Q: The target is a phage tail assembly protein from Comamonas: MSTDSLTPTTSINYGKTTMTDTATSQTQTLEGEEIINGRAARAITLQQSITRGAQVITKVYVRKPKSGELRGIDLGAMLNANADAIMQVLPRVTEPFLVKHEVENLDPADLLMLGMALVSFFVPKAELQ

The starting minibinder is: SIDEIYRIMKKLLRMVLKASGMEDRIEEVEKVLKKYIKKHGARFKSLRKPFEFMKEIIKKLKQ

This is the structural model for those sequences.
């Protein structure tokens, strides 16, 4: 697919597997919106890394929620920064997926940034400009 | 509007301060945030700077 049939890369076959616009992700500001695996997402660099054995998570993408990911969530509470609502949604929309106890143990500054990234998908873009 | 953004920021700030055991400082921090937003709010191009400001306030309170 990415090597043999590519018109975008037809003239360039140096082992440059073009798709790559996703792999070399640009570190974006909080307002930056990236496309990750076909979904809008916002990158958050953690102030306090999360450790899972040998794995260290320093960067978390918050993806734009789909309706199913909001199932059982009081959307009004989420948009009013209800902690239970935000902390229930974050595990469903983060990449890598954060588990519940990791969300509950986030550094407060990181919780602020993740919560902001989540809620910002529901603020009209004209107000973000 | 900037007012809607401010309300969201204030609510997120309250959530974080309560979760961090700093509920008794909510009013002081909100006053600082409100002053900051009044001074800079009309010129915000993005949410980055006001949230970095809030993040720094929270970090200093934990010290």
């Amino acid at each position: 697919m990415s090597t043999d049939s590519l018109t975008p890369t037809t003239s360039i076959n140096y082992g440059k597997t073009t798709m790559t616009d996703t792999a070399t992700s640009q570190t974006q500001t909080l307002e930056g919106e990236e496309i990750i695996n076909g979904r809008a997402a916002r990158a958050i660099t953690l102030q306090q890394s999360i450790t899972r054995g040998a794995q260290v998570i320093t960067k978390v993408y918050v993806r734009k929620p789909k309706s199913g990911e909001l199932r059982g969530i009081d959307l009004g509470a989420m948009l009013n920064a209800n902690a239970d609502a935000i902390m229930q949604v974050l595990p469903r929309v983060t990449e890598p997926f954060l588990v519940k106890h990791e969300v509950e143990n986030l550094d407060p500054a990181d919780l602020l940034m993740l919560g902001m990234a989540l809620v910002s998908f529901f603020v009209p873009k004209a107000e973000l400009q | 509007s900037i007012d809607e953004i401010y309300r969201i920021m204030k609510k997120l700030l309250r959530m974080v301060l309560k979760a961090s055991g700093m509920e008794d400082r909510i009013e002081e921090v909100e006053k600082v945030l409100k002053k900051y937003i009044k001074k800079h709010g009309a010129r915000f191009k993005s949410l980055r700077k006001p949230f970095e400001f809030m993040k720094e306030i929270i970090k200093k309170l934990k010290q």

A: Every structure and binding outcome here comes from computation, not experiment.

Q: V16Y with S46T: good idea or bad idea for binding?

A: Good idea; predicted affinity rises sharply, and this variant becomes the incumbent. In the binder's first helix, Tyr16 keeps valine's contacts with target Pro108 and Leu112 and trades Leu111 for Ala109. In its third helix, Thr46 gives up serine's hydrogen bond to target Glu31. The ring may cover the nonpolar patch better, but neither edit is tested alone.

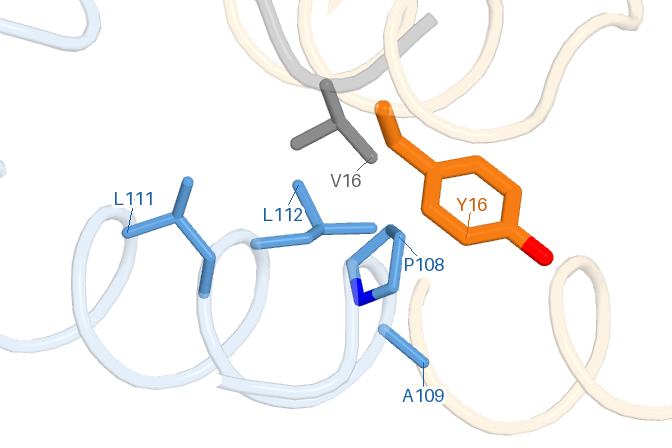
V16Y beside target Pro108, Ala109, Leu111 and Leu112, with the old side chain gray, the new orange and target residues blue. Dashes in these pictures mark polar contacts in a single prediction; the discussion ignores those that don't recur across predictions.

Q: Does L12F make this a better binder?

A: Yes, it is predicted to, and the edit stays. In the first helix, Phe12 retains leucine's contacts with target Ala81, Leu112, Gly115 and Met116 while adding Ile86 and Val119. The larger side chain probably fills this hydrophobic hollow more completely.

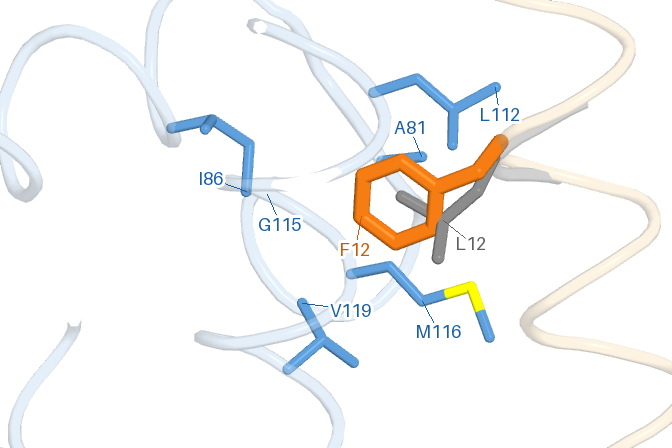
L12F among target Ala81, Ile86, Leu112, Gly115, Met116 and Val119.

Q: What happens to binding with S1Y, R7I and K62Y?

A: Predicted binding gets much weaker. Tyr1 meets target Val123 but drops serine's backbone hydrogen bond to Glu127. Ile7 loses a hydrogen bond to target Asn80, and Tyr62 loses both a hydrogen bond to target Gln47 and a salt bridge with Asp107. The new packing apparently cannot replace these polar links.

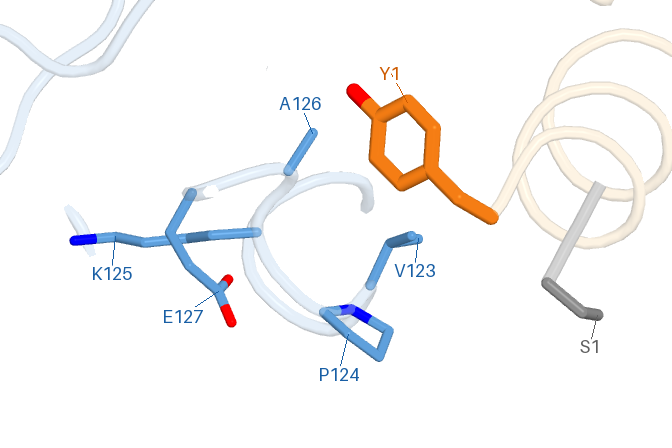
S1Y near target Val123, Pro124 and Glu127.

Q: Y6F, A19L and F44V: good idea or bad?

A: Good; modelled affinity rises, and all three join the incumbent. Leu19, in the first helix, rests against target Pro108 as alanine did. Binder position 6 still has no lasting contact, and Val44 loses a faint touch on target Leu128. These contacts don't explain the gain.

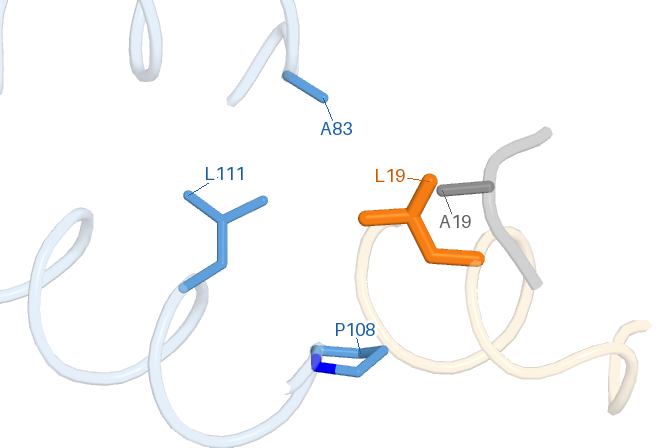
A19L near target Ala83, Pro108 and Leu111.

Q: Do E4R, K45L and R48D make a better binder?

A: Yes, by prediction, and they carry forward. Where Glu4 only grazed the target, Arg4 lies against Val123, Pro124 and Glu127, forming a salt bridge with the last. Leu45 gains a backbone-to-backbone hydrogen bond with target Gln129. Together these may outweigh placing Asp48 near target Glu31, a like charge.

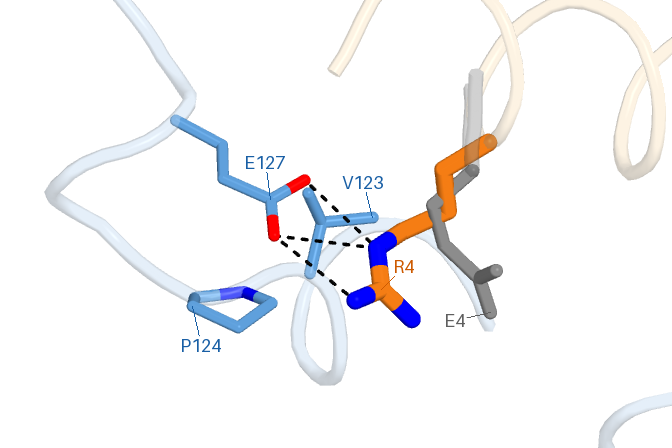
E4R beside target Val123, Pro124 and Glu127.

Q: What if we go with K11A, F51L and I58P?

A: Computed binding weakens greatly. In the binder's fourth helix, Phe51 spans target Arg42, Ile44, Met113, Met116 and Ala117, whereas leucine reaches only Met113. Pro58 loses isoleucine's contact with target Ala109 and may distort its own helix. Ala11 still meets target Asn80, so the fourth-helix edits look likelier causes.

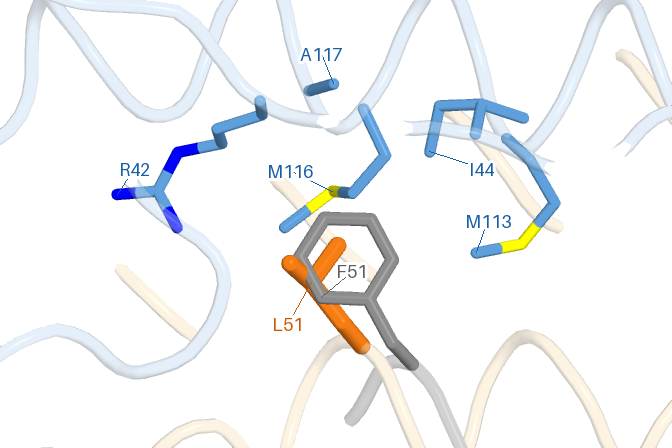
F51L among target Arg42, Ile44, Met113, Met116 and Ala117.

Q: L13Y, T46S and F51D: good or bad for binding?

A: Bad; predicted binding drops steeply. Tyr13 gains contact with target Leu112 and Met116, but Ser46 leaves target Gln129, and Asp51 only skims the surface. Replacing a ring with a short, charged group at a largely nonpolar site is probably costly.

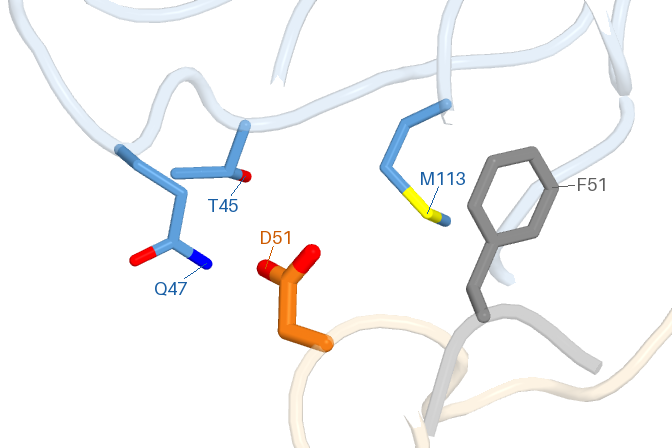
F51D near target Thr45, Gln47 and Met113, with the old binder laid onto the new pose.

Q: Is the binder better with I8F, L13M and K55L?

A: No, it is predicted to be much worse. Phe8 extends from target Val119 to Met116 and Ser120, Met13 stays marginal, and position 55 shifts from target Met113 to Gln47. The binder also loses contacts with target Val123 and the backbone bond to Gln129. Extra bulk may nudge it out of place, though the cause isn't isolated.

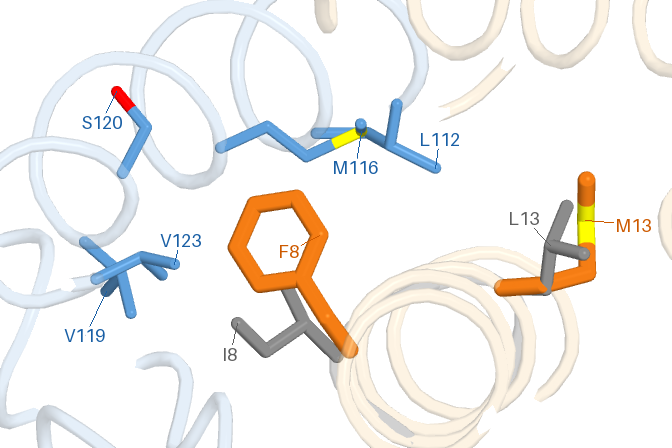
I8F and L13M near target Leu112, Met116, Val119 and Ser120.

Q: How does binding respond to I8V, Y16K and S20V?

A: It is expected to weaken greatly, and the binder cannot be placed reliably, so its new contacts are unknown. In the incumbent, Ile8 meets target Val119, Ser20 grazes target Pro108, and Tyr16 covers the nonpolar patch around that proline, which plausibly suits lysine poorly.

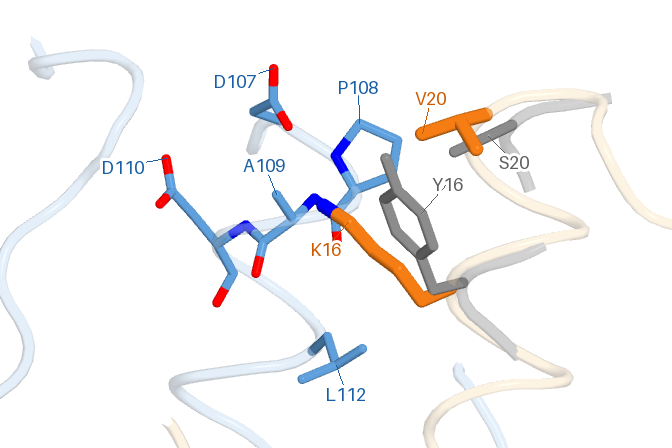
Y16K and S20V near target Pro108, Ala109 and Leu112, with the variant laid onto the incumbent's pose.

Q: S20I, L45D and L47V: good idea or bad?

A: Bad; modelled binding falls sharply. Ile20 settles against target Pro108, but Asp45 loses the backbone bond to target Gln129, and the shorter Val47, in a binder loop, no longer reaches target Leu128. A looser hold on the target's tail may be responsible.

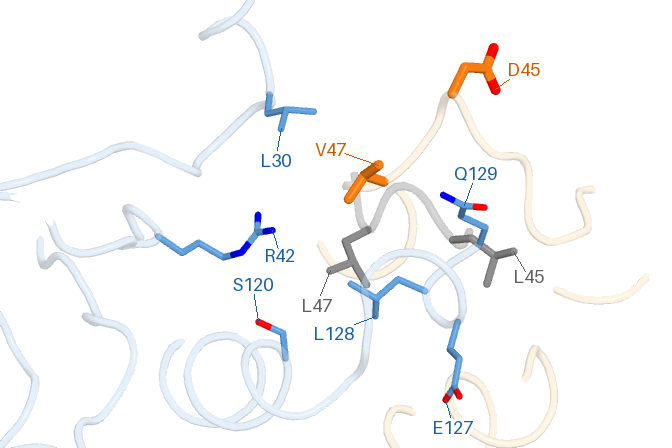
L47V and L45D near target Arg42, Leu128 and Gln129.

Q: Do R4K and F51M improve the binder?

A: No, the prediction is far worse. Lys4 keeps the salt bridge with target Glu127 but lacks arginine's packing around Val123 and Pro124. Met51 holds target Met113, Met116 and Ala117 but misses Arg42 and Ile44. Preserving charge and hydrophobicity seems insufficient without matching shape.

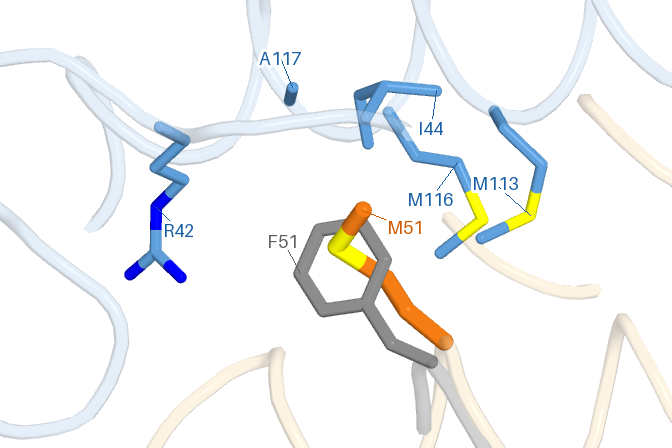
F51M among target Arg42, Ile44, Met113, Met116 and Ala117.

Q: What happens with S1N alone?

A: Predicted binding gets weaker. At the binder's tip, Ser1 makes a backbone hydrogen bond to target Glu127, while asparagine finds no stable partner. The bond to target Gln129 and the contact with Leu128 also go, suggesting that this small edit unsettles the target's tail.

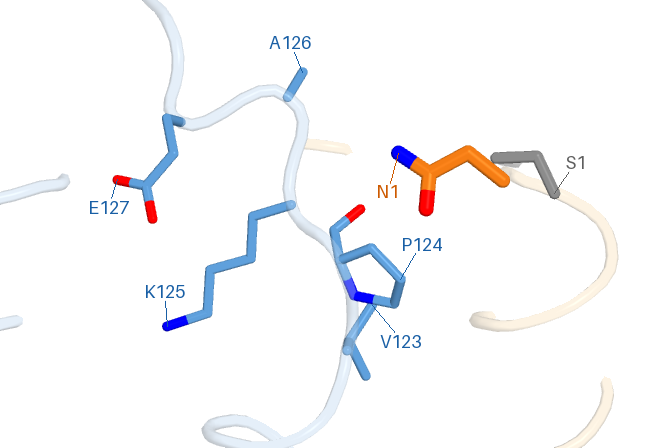
S1N near target Val123, Pro124 and Glu127.

Q: L13F with F51M: a good idea for binding?

A: A bad one; computed binding drops heavily. Phe13 sits more firmly against target Leu112, but Met51 again misses target Arg42 and Ile44, and several contacts with the tail disappear. The recurrence casts suspicion on F51M, although it is never tested alone.

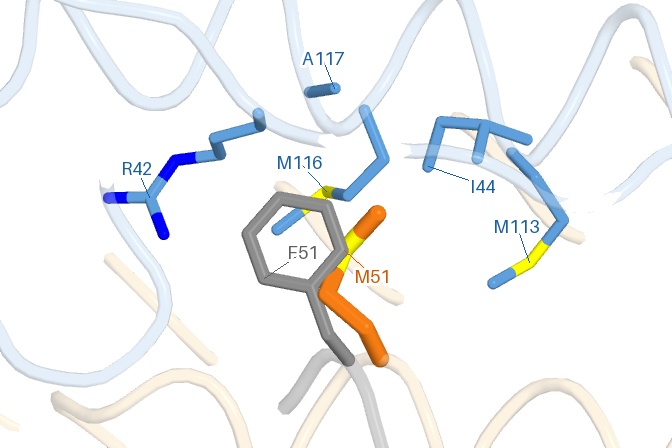
F51M beside target Arg42, Ile44 and Met113.

Q: Do L19V, L45D and P50G make a better binder?

A: No, a worse one, as modelled. Val19 still meets target Pro108, and position 50 stays peripheral. Asp45 again lacks the backbone bond to target Gln129, and binder Arg4 loses some packing, either of which may contribute. Glycine might also loosen the fourth helix.

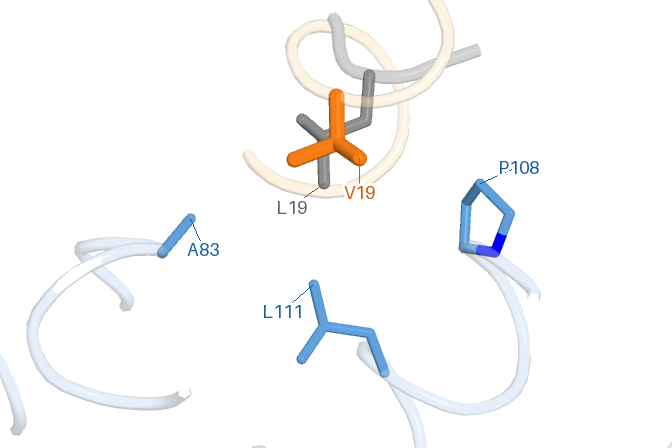
L19V near target Ala83, Pro108 and Leu111.

Q: What happens if we go with T46S?

A: Nothing really; predicted binding is roughly unchanged, and the incumbent keeps Thr46. Threonine leans on target Gln129, whereas serine only brushes it and Glu31. The methyl group seems dispensable here, which hints that V16Y supplies the first variant's gain.

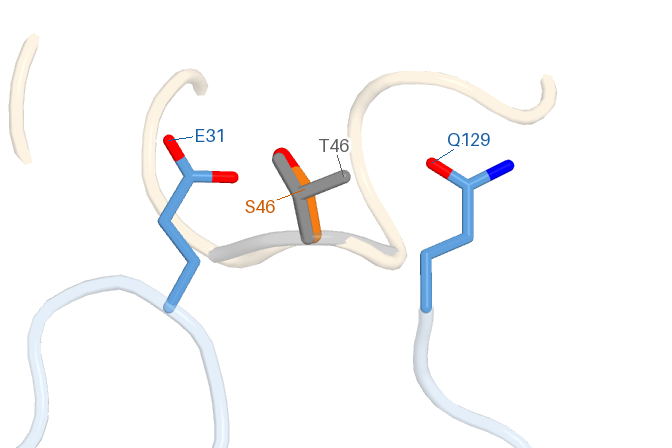
T46S near target Glu31 and Gln129.

Q: F12S, L13A and L19Q: good idea or bad?

A: Bad; predicted binding drops greatly, and no dependable arrangement emerges. The edits remove Phe12 from the target's hydrophobic hollow, trim the marginal Leu13 and make the partner of target Pro108 polar. Lost nonpolar surface on the first helix is a likely cause.

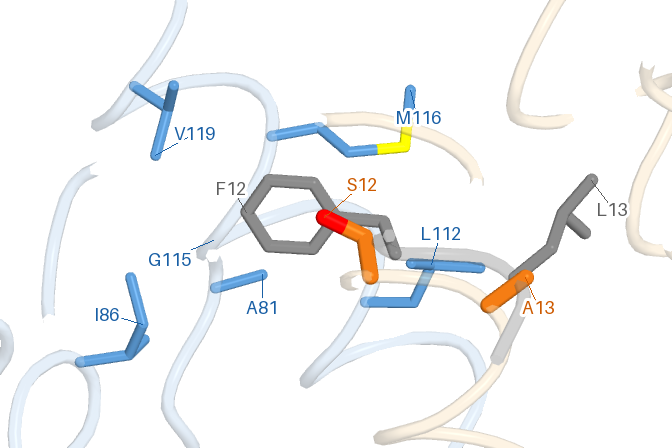
F12S and L13A near target Ile86, Leu112, Met116 and Val119.

Q: Is it a better binder with K11S, F12T and K62Y?

A: No, it is predicted to be far worse, with a placement too uncertain to read. In the incumbent, Lys11 touches target Asn80, Phe12 fills the hollow, and Lys62 pairs with target Asp107. Threonine is probably too small and polar for the hollow, and tyrosine cannot form that salt bridge.

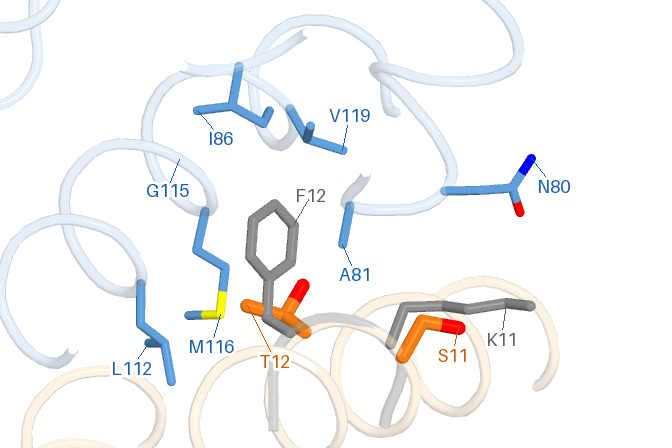
F12T and K11S near target Asn80, Ile86 and Met116, with the variant laid onto the incumbent's pose.

Q: Which design comes out best overall?

A: The one carrying E4R, Y6F, L12F, V16Y, A19L, F44V, K45L, S46T and R48D. It is predicted to bind far better than the start, with a confidently modelled interface. Its sequence is: SIDRIFRIMKKFLRMYLKLSGMEDRIEEVEKVLKKYIKKHGARVLTLDKPFEFMKEIIKKLKQ

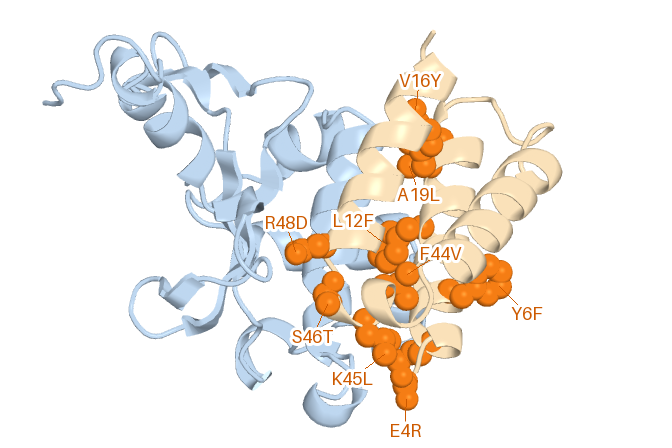
The final complex, with the target pale blue, the binder pale orange and side chains that differ from the start as orange spheres.

Q: What does this target want from a binder?

A: The predictions favor aromatic side chains along the target helix running from Pro108 to Ser120: Phe12 in the hollow beside target Ile86, Tyr16 over target Pro108 and Leu112, and Phe51 bridging target Met113 and Met116 to Arg42 and Ile44. Of these, only Phe12 has its benefit isolated. Nonpolar binder residues Ile8, Met15, Leu19, Met54 and Ile58 surround them.

At the edges, they favor Ser1 and Arg4 at target Glu127, Lys62 at target Gln47 and Asp107, and Leu45 and Leu47 holding target Gln129 and Leu128. Binder position 46 accepts serine or threonine. They disfavor variants that replace the rings with smaller or charged groups, put proline at position 58, or sacrifice the edge contacts, even when packing grows elsewhere.